User: The target is the molybdopterin synthase sulfur carrier subunit from Bacillales: MIKVLFFAHVKEKAGVYEASIDQNLMTVAQIRAYLKTTYEIGESDRVMIAVNEMYADDRREVRSGDVVAVIPPVSGG

The starting antibody Fv, its heavy (H:) and light (L:) chains each numbered sequentially, is: VH: QVQLVESGGGVVQPGRSLRLSCAASGFTFGDYDMHWVRQAPGKGLEWVAVIFPDPGYTYSVDSVKGRFTISRDNSKNTLFLQMNSLRAEDTAVYYCAKQLSPEIIFGVMDVWGQGTTVTVSS VL: QSVLTQPPSVSAAPGQKVTISCSGSSSSLRYAGFSWYQQLPGTAPKLLIYDNNKRASGIPDRFSGSKSGTSTTLGITGLQTGDEADYYCGTLDFELPGVVFGGGTKLTVL

Predicted structure:
């Protein structure tokens, strides 16, 4: 299971504090697609992705047991 | 050598404003998360705010939301804290702190300034 | 909001070993990396340990850290009078945005 934690304002849009993805391996790009499909968190939301408390680019591999943080910008800027 | 120097502290009356500055040197300032942490007299550390390399990403402790604004000027290697509507409980030494590495998300601060003192009293 | 609880004080003699505990209140702290800071009297904090057990640059190996669940422990061996300071644990809190510090532990070296 890959754990996804919704940081700050993203919790309100997602409607949950956390989610679990039943996959052994995903890229960050695939996680962004999951976020768009499942929670409507897309490119316009400008979220950053961290894996195990480290900033990650779209090619980063995410494995079962890893923790993904979804971090939004300050809204209304 | 990494160095952080805070300035702008002072004695002010409740309801007034102060702007703190932190001059950074010895590292690529624009790549790092930067923090403000405060310590009231005789008390522990309280994290105040963080700003990311992209300055549109900021977070602050609830007790200062709406009153304090963290900002940065990457071209001048300077971090700021605008403190409005100051209260007696904001009295503290304010530290500027650097995130340990550009790859780590906020929460680990490896270099701290010596602090600047803010006293809010009538 | 997550709370990190530390004992207010600990003491030990020079040359002895001491541990300082830091207990977290939130289950999400299972996923967090803990850090430890030393604050000598009248000075700014100094990073000792990050990511549970990694020493910051220049920190001697008599300082160590460990994590168990949502709790962390700082260990100091070969105590010196210069270790007399306040010690703070810290971590990222994903449930409530921000960084959380423990209340601090005063170490007295007798």
């Amino acid at each position: 299971m890959i754990k996804v934690l919704f940081f700050a304002h993203v919790k309100e849009k997602a409607g949950v504090y956390e989610a679990s993805i039943d996959q052994n391996l995903m890229t960050v790009a695939q996680i962004r697609a999951y976020l768009k499909t499942t929670y409507e968190i897309g490119e316009s939301d400008r979220v950053m992705i961290a894996v195990n408390e480290m900033y990650a680019d779209d090619r980063r591999e995410v494995r079962s047991g890893d923790v993904v943080a979804v971090i939004p910008p300050v809204s209304g800027g | 050598q990494v160095q952080l120097v805070e300035s702008g502290g002072g004695v002010v009356q409740p309801g007034r404003s102060l702007r703190l500055s932190c001059a950074a040197s010895g590292f690529t300032f624009g790549d790092y998360d930067m923090h403000w942490v405060r310590q009231a007299p005789g008390k522990g550390l309280e994290w105040v705010a963080v700003i990311f390399p992209d300055p549109g990403y900021t977070y602050s402790v609830d007790s200062v939301k709406g009153r304090f604004t963290i900002s940065r000027d990457n071209s001048k290697n300077t971090l700021f804290l605008q403190m409005n509507s100051l209260r007696a409980e904001d009295t503290a030494v304010y530290y500027c702190a650097k995130q340990l590495s550009p790859e780590i998300i906020f929460g680990v601060m490896d270099v701290w300034g010596q602090g600047t003192t803010v006293t809010v009293s009538s | 909001q997550s709370v990190l609880t530390q004992p207010p004080s600990v003491s030990a003699a020079p040359g002895q070993k001491v541990t300082i505990s830091c207990s977290g209140s939130s289950s999400s702290l299972r996923y967090a990396g803990f850090s430890w800071y030393q604050q000598l009297p009248g000075t700014a904090p100094k990073l000792l340990i990050y990511d549970n057990n990694k020493r910051a640059s220049g920190i001697p190996d008599r300082f160590s850290g460990s994590k168990s669940g949502t709790s962390t422990t700082l260990g100091i061996t070969g105590l010196q009078t210069g270790d007399e300071a306040d010690y703070y644990c810290g971590t990222l809190d994903f449930e409530l945005p921000g960084v959380v510090f423990g209340g601090g532990t005063k170490l007295t070296v007798l």

Advisor: Every structure and change in binding described here is computed rather than measured.

User: I'm thinking about L:L92M, at a leucine that rests against target F7. Is it worth it?

Advisor: Probably not; binding is predicted to fall, so the starting design remains the baseline until a mutant beats it. The mutant has no reliable placement on the target. Branched leucine may fit the aromatic ring better than flexible methionine.

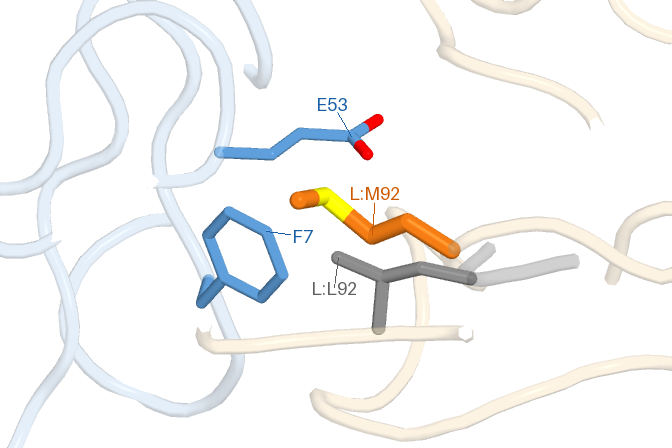
L:L92M near target F7 and E53, with the old side chain gray, the new one orange and target residues blue. Here and below, any dashes link polar atoms that lie close in one sampled model; only those that persist from model to model count as bonds in the text.

User: H:G56 has no consistent contact with the target. Does binding go down after H:G56D?

Advisor: Yes, on this baseline it is predicted to go down. The modelled complex is uncertain, and the contacts don't explain the loss.

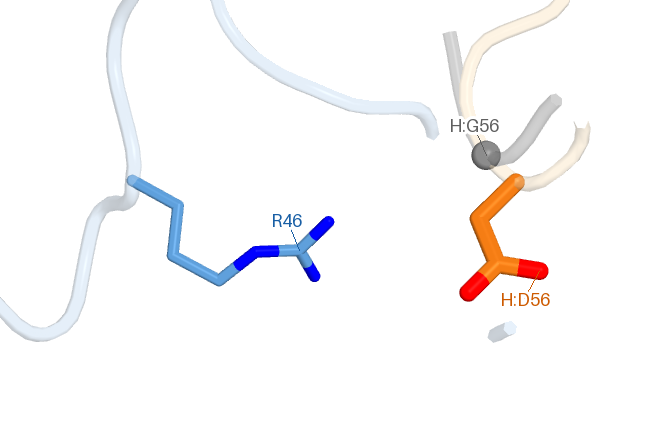
H:G56D overlaid on the baseline pose, near target R46.

User: Does H:Y59I with L:A32Y improve complementarity? H:Y59 touches target A8 and I71 and hydrogen-bonds to the P72 backbone, while L:A32 grazes target E53.

Advisor: No, predicted binding worsens, and no dependable arrangement emerges. Isoleucine cannot supply tyrosine's hydrogen bond, and a ring at L:32 may crowd its surroundings. Either could be responsible.

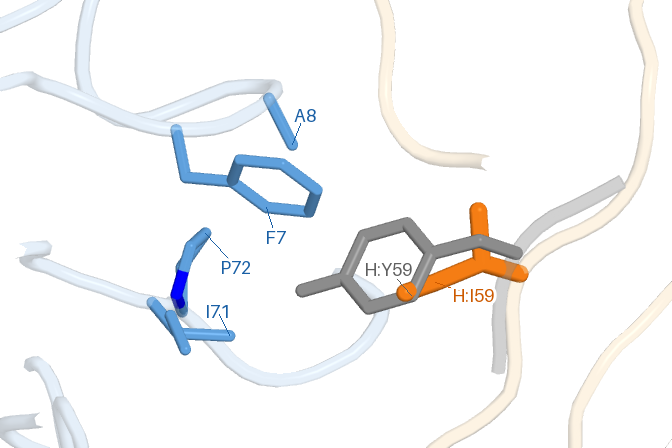
H:Y59I overlaid on the baseline pose, with target F7, A8, I71 and P72.

User: Would H:D54Q with H:I105K hurt the binder's grip? H:D54 just reaches target R46. H:I105 sits against target E53, Y55 and I71, sharing a backbone hydrogen bond with E53.

Advisor: Yes, the pair is expected to weaken binding, and the new contacts are unclear. Burying lysine's charge in a largely nonpolar spot is a plausible cost, though its effect isn't isolated.

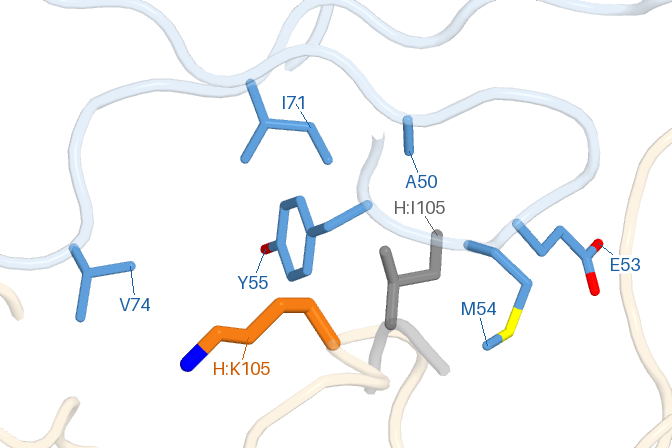
H:I105K among target A50, E53, M54, Y55, I71 and V74.

User: Would I regret ordering H:Y57I with L:L92W? H:Y57 hydrogen-bonds to the target's R46 backbone and lies against M48, P72 and P73. L:L92 contacts target F7.

Advisor: Probably; computed binding gets worse, with no trustworthy pose. Isoleucine lacks tyrosine's reach and hydroxyl, while tryptophan may be too bulky beside target F7.

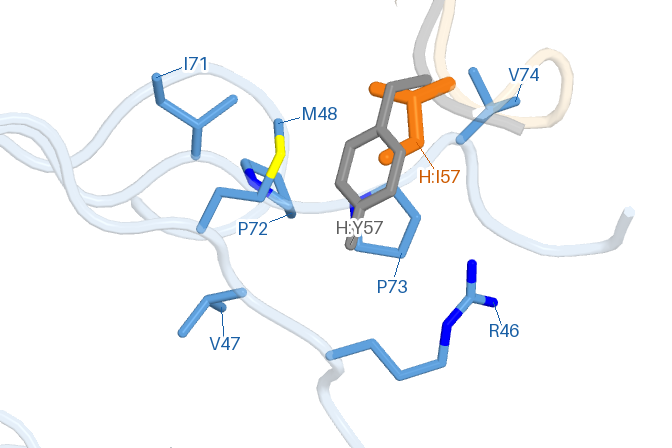
H:Y57I overlaid on the baseline pose, with target residues including R46, M48, P72 and P73.

User: Is H:I105V with L:E95S worth trying? H:I105 meets target E53, Y55 and I71, and the L:E95 backbone hydrogen-bonds to target K11.

Advisor: Probably not; a drop in binding is predicted, and the geometry is unresolved. Valine may leave a gap, or serine may change the loop near target K11. The pair doesn't distinguish these possibilities.

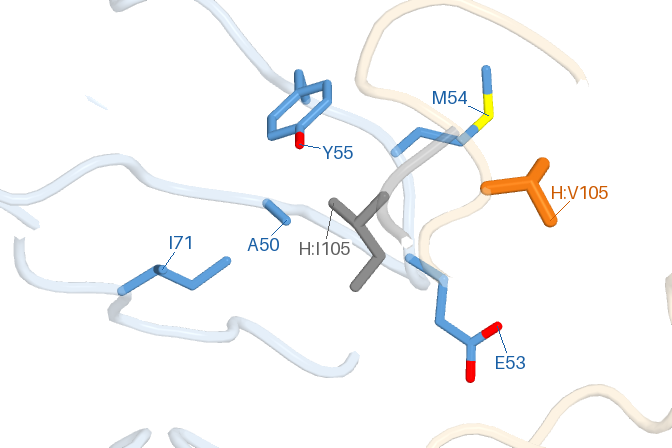
H:I105V overlaid on the baseline pose, with target A50, E53, M54, Y55 and I71.

User: L:D93 makes no lasting target contact. After L:D93M, does binding decline?

Advisor: Yes, it is predicted to decline, with no clear binding position. Direct contacts offer no explanation, although aspartate might help shape its own loop.

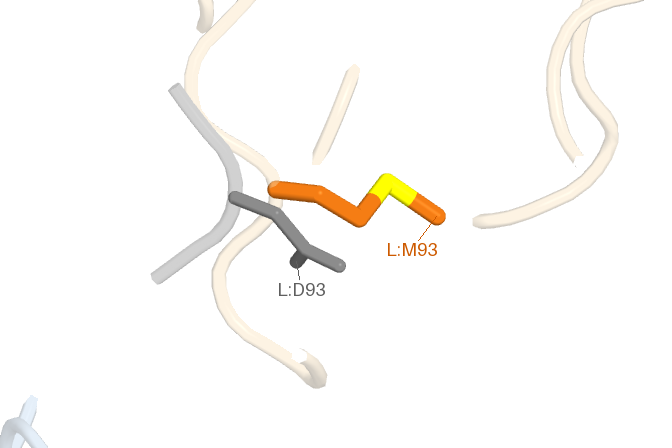
L:D93M overlaid on the baseline pose, with no target residue close enough to draw.

User: Does H:G56W with H:E103V make a better fit? H:G56 lacks a regular partner, while H:E103 touches target M54 and bonds backbone to backbone with target Y55.

Advisor: No, modelled binding worsens, and the mutant's placement is doubtful. Tryptophan may be hard to accommodate, or valine's branching may disturb the backbone pairing.

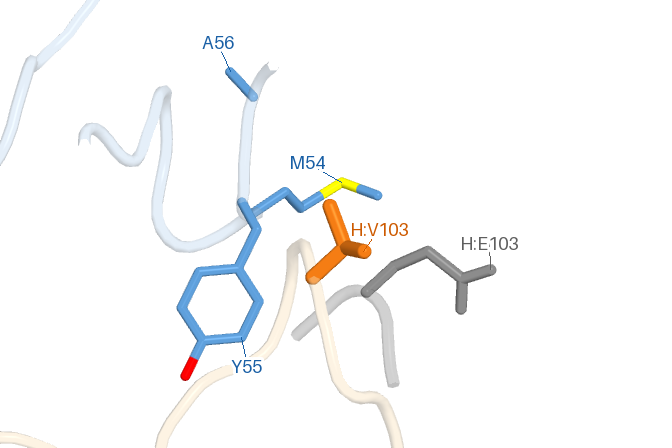
H:E103V overlaid on the baseline pose, with target M54, Y55 and A56.

User: Would H:D54W with H:G56S loosen the grip? H:D54 brushes target R46, and H:G56 has no persistent contact.

Advisor: Yes, weaker binding is predicted, without a reliable structure to inspect. Replacing an acid near target R46 with a large ring may be unfavorable, but the serine could also contribute.

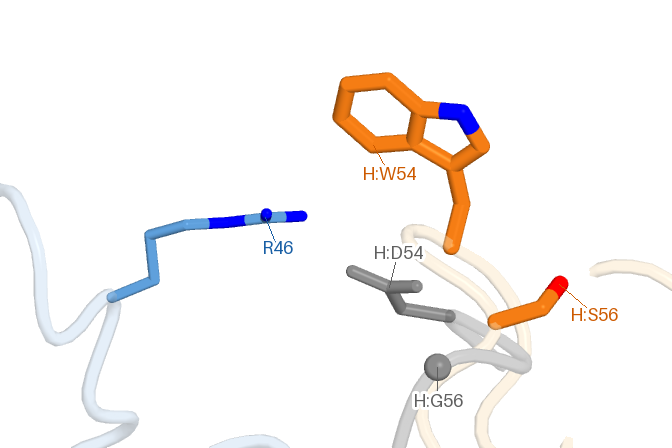
H:D54W and H:G56S near target R46.

User: Is L:E95Y an order I'd regret? The glutamate's backbone hydrogen-bonds to target K11.

Advisor: Probably; binding is expected to worsen, and the pose is uncertain. Tyrosine could in principle make the same backbone bond, so the loss may reflect its bulk or the missing negative charge near the lysine.

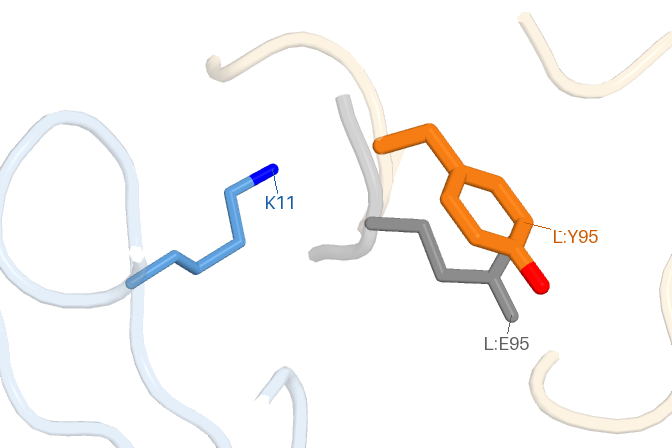
L:E95Y overlaid on the baseline pose, beside target K11.

User: H:D33 hydrogen-bonds to target Y55. Is H:D33A worthwhile?

Advisor: Not for binding; little change is expected, and the baseline keeps its aspartate. Alanine makes no consistent target contact. The lost bond may contribute little overall, since its partners could bond with water instead.

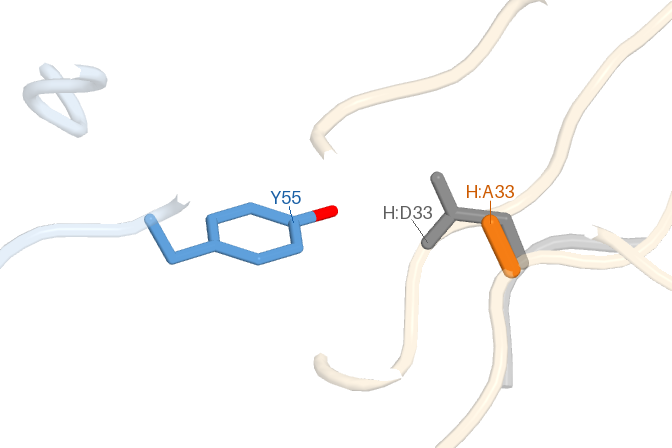
H:D33A near target Y55.

User: Does binding fall with H:E103D? The glutamate leans on target M54 and pairs with the target's Y55 backbone.

Advisor: Yes, predicted binding falls, and the new contacts can't be assigned. The charge is unchanged, so aspartate's shorter reach or different backbone preferences may be the cause.

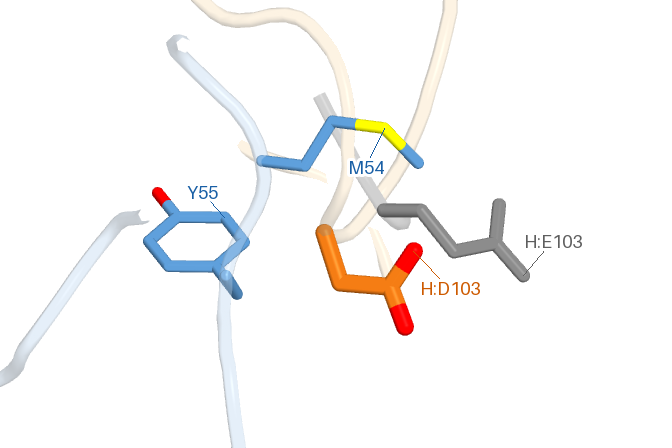
H:E103D overlaid on the baseline pose, with target M54 and Y55.

User: Does L:A32T with L:G33S improve complementarity? L:A32 lightly contacts target E53, and the L:G33 backbone hydrogen-bonds to it.

Advisor: Yes, predicted binding improves greatly, and this mutant becomes the baseline. L:T32 still only grazes target E53, while L:S33 keeps the backbone bond and adds one from its side chain. Elsewhere, the H:F106 backbone gains a hydrogen bond to target Y55, and L:R30 forms a salt bridge with target E18. Serine's small hydroxyl suits a carboxylate and may help seat the surrounding loops, though neither mutation can take the credit alone.

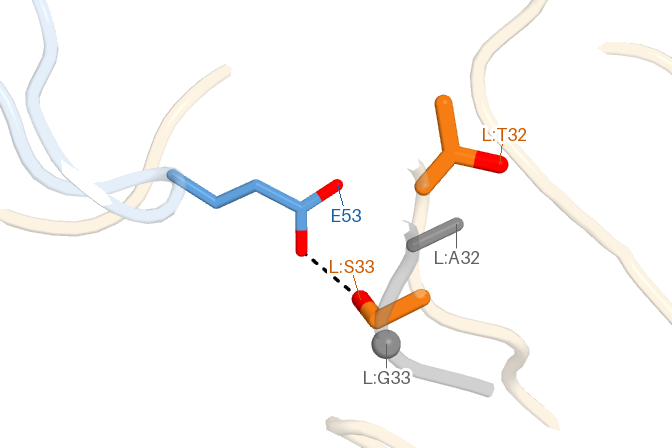
L:G33S and L:A32T beside target E53.

User: Would H:G56D with H:E103H hurt the grip? In this baseline, H:G56 skims target P73 and V74, and H:E103 shares a backbone hydrogen bond with target Y55.

Advisor: No, binding is predicted to improve, and both mutations join the baseline. H:D56 makes a salt bridge to target R46 and a backbone-to-backbone hydrogen bond with target V74. H:D54 also gains a salt bridge to that arginine, and H:H103 preserves the backbone pairing. Two acids around one positive charge plausibly help. However, H:G56D alone is unfavorable in the starting design, so any benefit seems to depend on the light-chain mutations, the histidine or both.

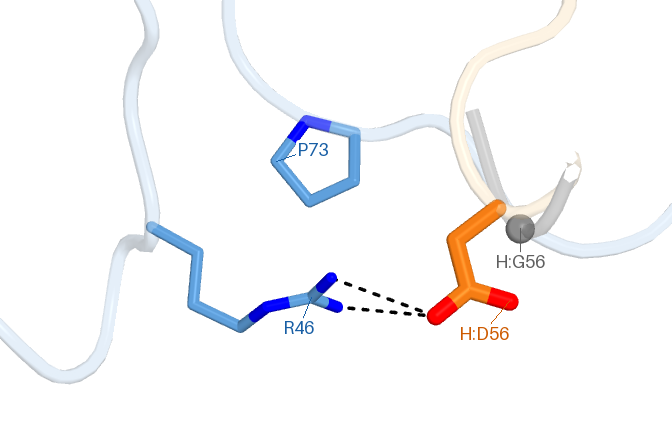
H:G56D with target R46 and P73.

User: Would I regret H:Y57V? The tyrosine covers target M48, P72 and P73 and hydrogen-bonds to the R46 backbone.

Advisor: Probably; predicted binding gets far worse, so tyrosine stays. Valine retains only the contact with target P73. The H:D54 salt bridge to target R46 also disappears, as do the contacts of H:D33 and H:F52 with target Y55. The tyrosine appears both to supply a broad contact surface and to hold its neighbors in position.

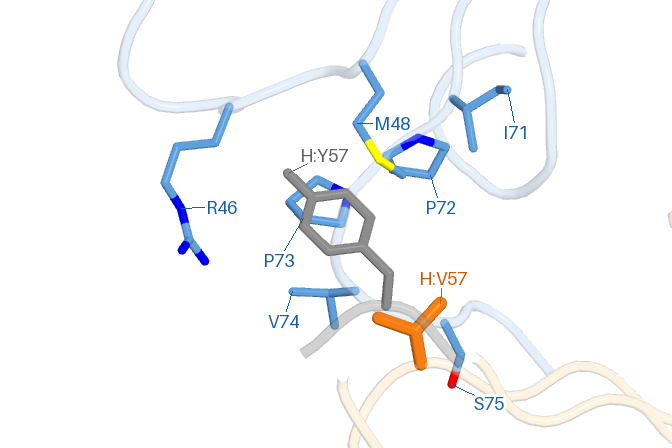
H:Y57V with target residues including R46, M48, P72 and P73.

User: I'm considering L:L92K with L:F94R. Both existing residues touch target F7, and L:F94 also meets target L5. Is it worth it?

Advisor: Probably not; binding is predicted to fall sharply, leaving the baseline unchanged. No convincing complex emerges. Two positive side chains likely suit this hydrophobic patch poorly, though their separate costs are unknown.

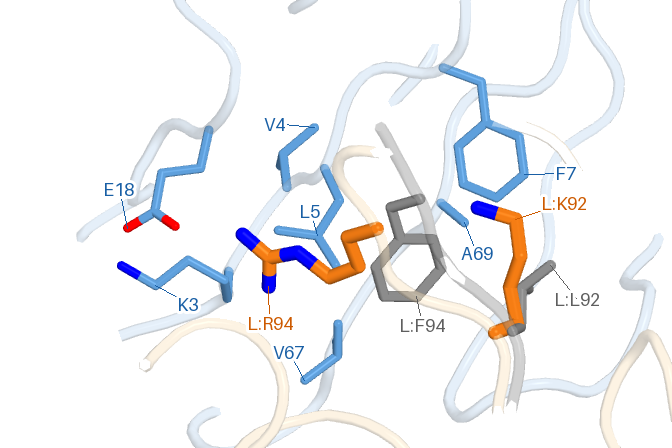
L:F94R and L:L92K overlaid on the baseline pose, with target residues including K3, L5, F7 and V67.

User: L:P97 nestles against target F7 and A8. Does binding go down after L:P97D?

Advisor: No, it is predicted to go up instead, and the baseline takes this mutation. L:D97 keeps both contacts while adding a hydrogen bond to the target's A8 backbone and a salt bridge to target K11. The L:F94 backbone also gains a bond to that lysine. Aspartate probably suits this edge of the hydrophobic patch because polar partners lie within reach.

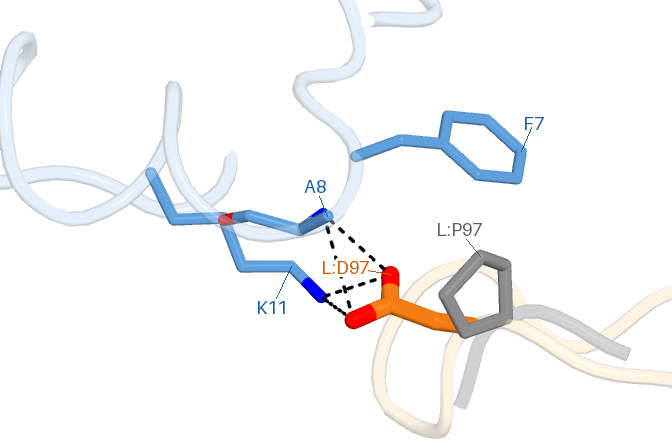
L:P97D with target F7, A8 and K11.

User: Which design ranks highest overall, and what does this target want from a binder?

Advisor: The best carries H:G56D, H:E103H, L:A32T, L:G33S and L:P97D, and is predicted to bind far better than the start, with a confidently modelled interface: VH: QVQLVESGGGVVQPGRSLRLSCAASGFTFGDYDMHWVRQAPGKGLEWVAVIFPDPDYTYSVDSVKGRFTISRDNSKNTLFLQMNSLRAEDTAVYYCAKQLSPHIIFGVMDVWGQGTTVTVSS VL: QSVLTQPPSVSAAPGQKVTISCSGSSSSLRYTSFSWYQQLPGTAPKLLIYDNNKRASGIPDRFSGSKSGTSTTLGITGLQTGDEADYYCGTLDFELDGVVFGGGTKLTVL

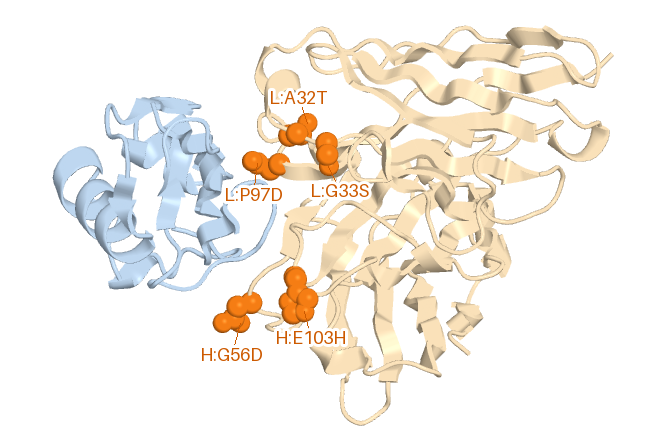
The whole final complex, with the target pale blue, the binder pale orange and side chains that differ from the start as orange spheres.

The predictions favor nonpolar and aromatic side chains over the target's strands. L:L92, L:F94, H:I105 and H:F106 surround target F7, L:Y31 covers target K3, L5 and V67, and H:F52 meets target M48 and Y55. Tyrosines at H:57 and H:59 combine ring contacts with hydrogen bonds to the target backbone, with the clearest evidence for H:Y57.

Around that core, they favor short polar partners for the target's charges: serine at L:33 for E53, aspartate at L:97 for K11, and aspartates at H:54 and H:56 for R46. Support for L:S33 comes only alongside L:T32, and for H:D56 only with both of those and H:H103. Backbone bonds from H:103 to target Y55 and from L:E95 to target K11 persist, while H:D33 appears dispensable. L:D51 lies near the similarly charged target E53, a possible but untested liability.

The predictions argue against shrinking H:Y57, placing positive charges in the hydrophobic core, or assuming that conservative swaps such as L:L92M and H:E103D are harmless. Even L:D93, with no regular target contact, is predicted to serve better than methionine.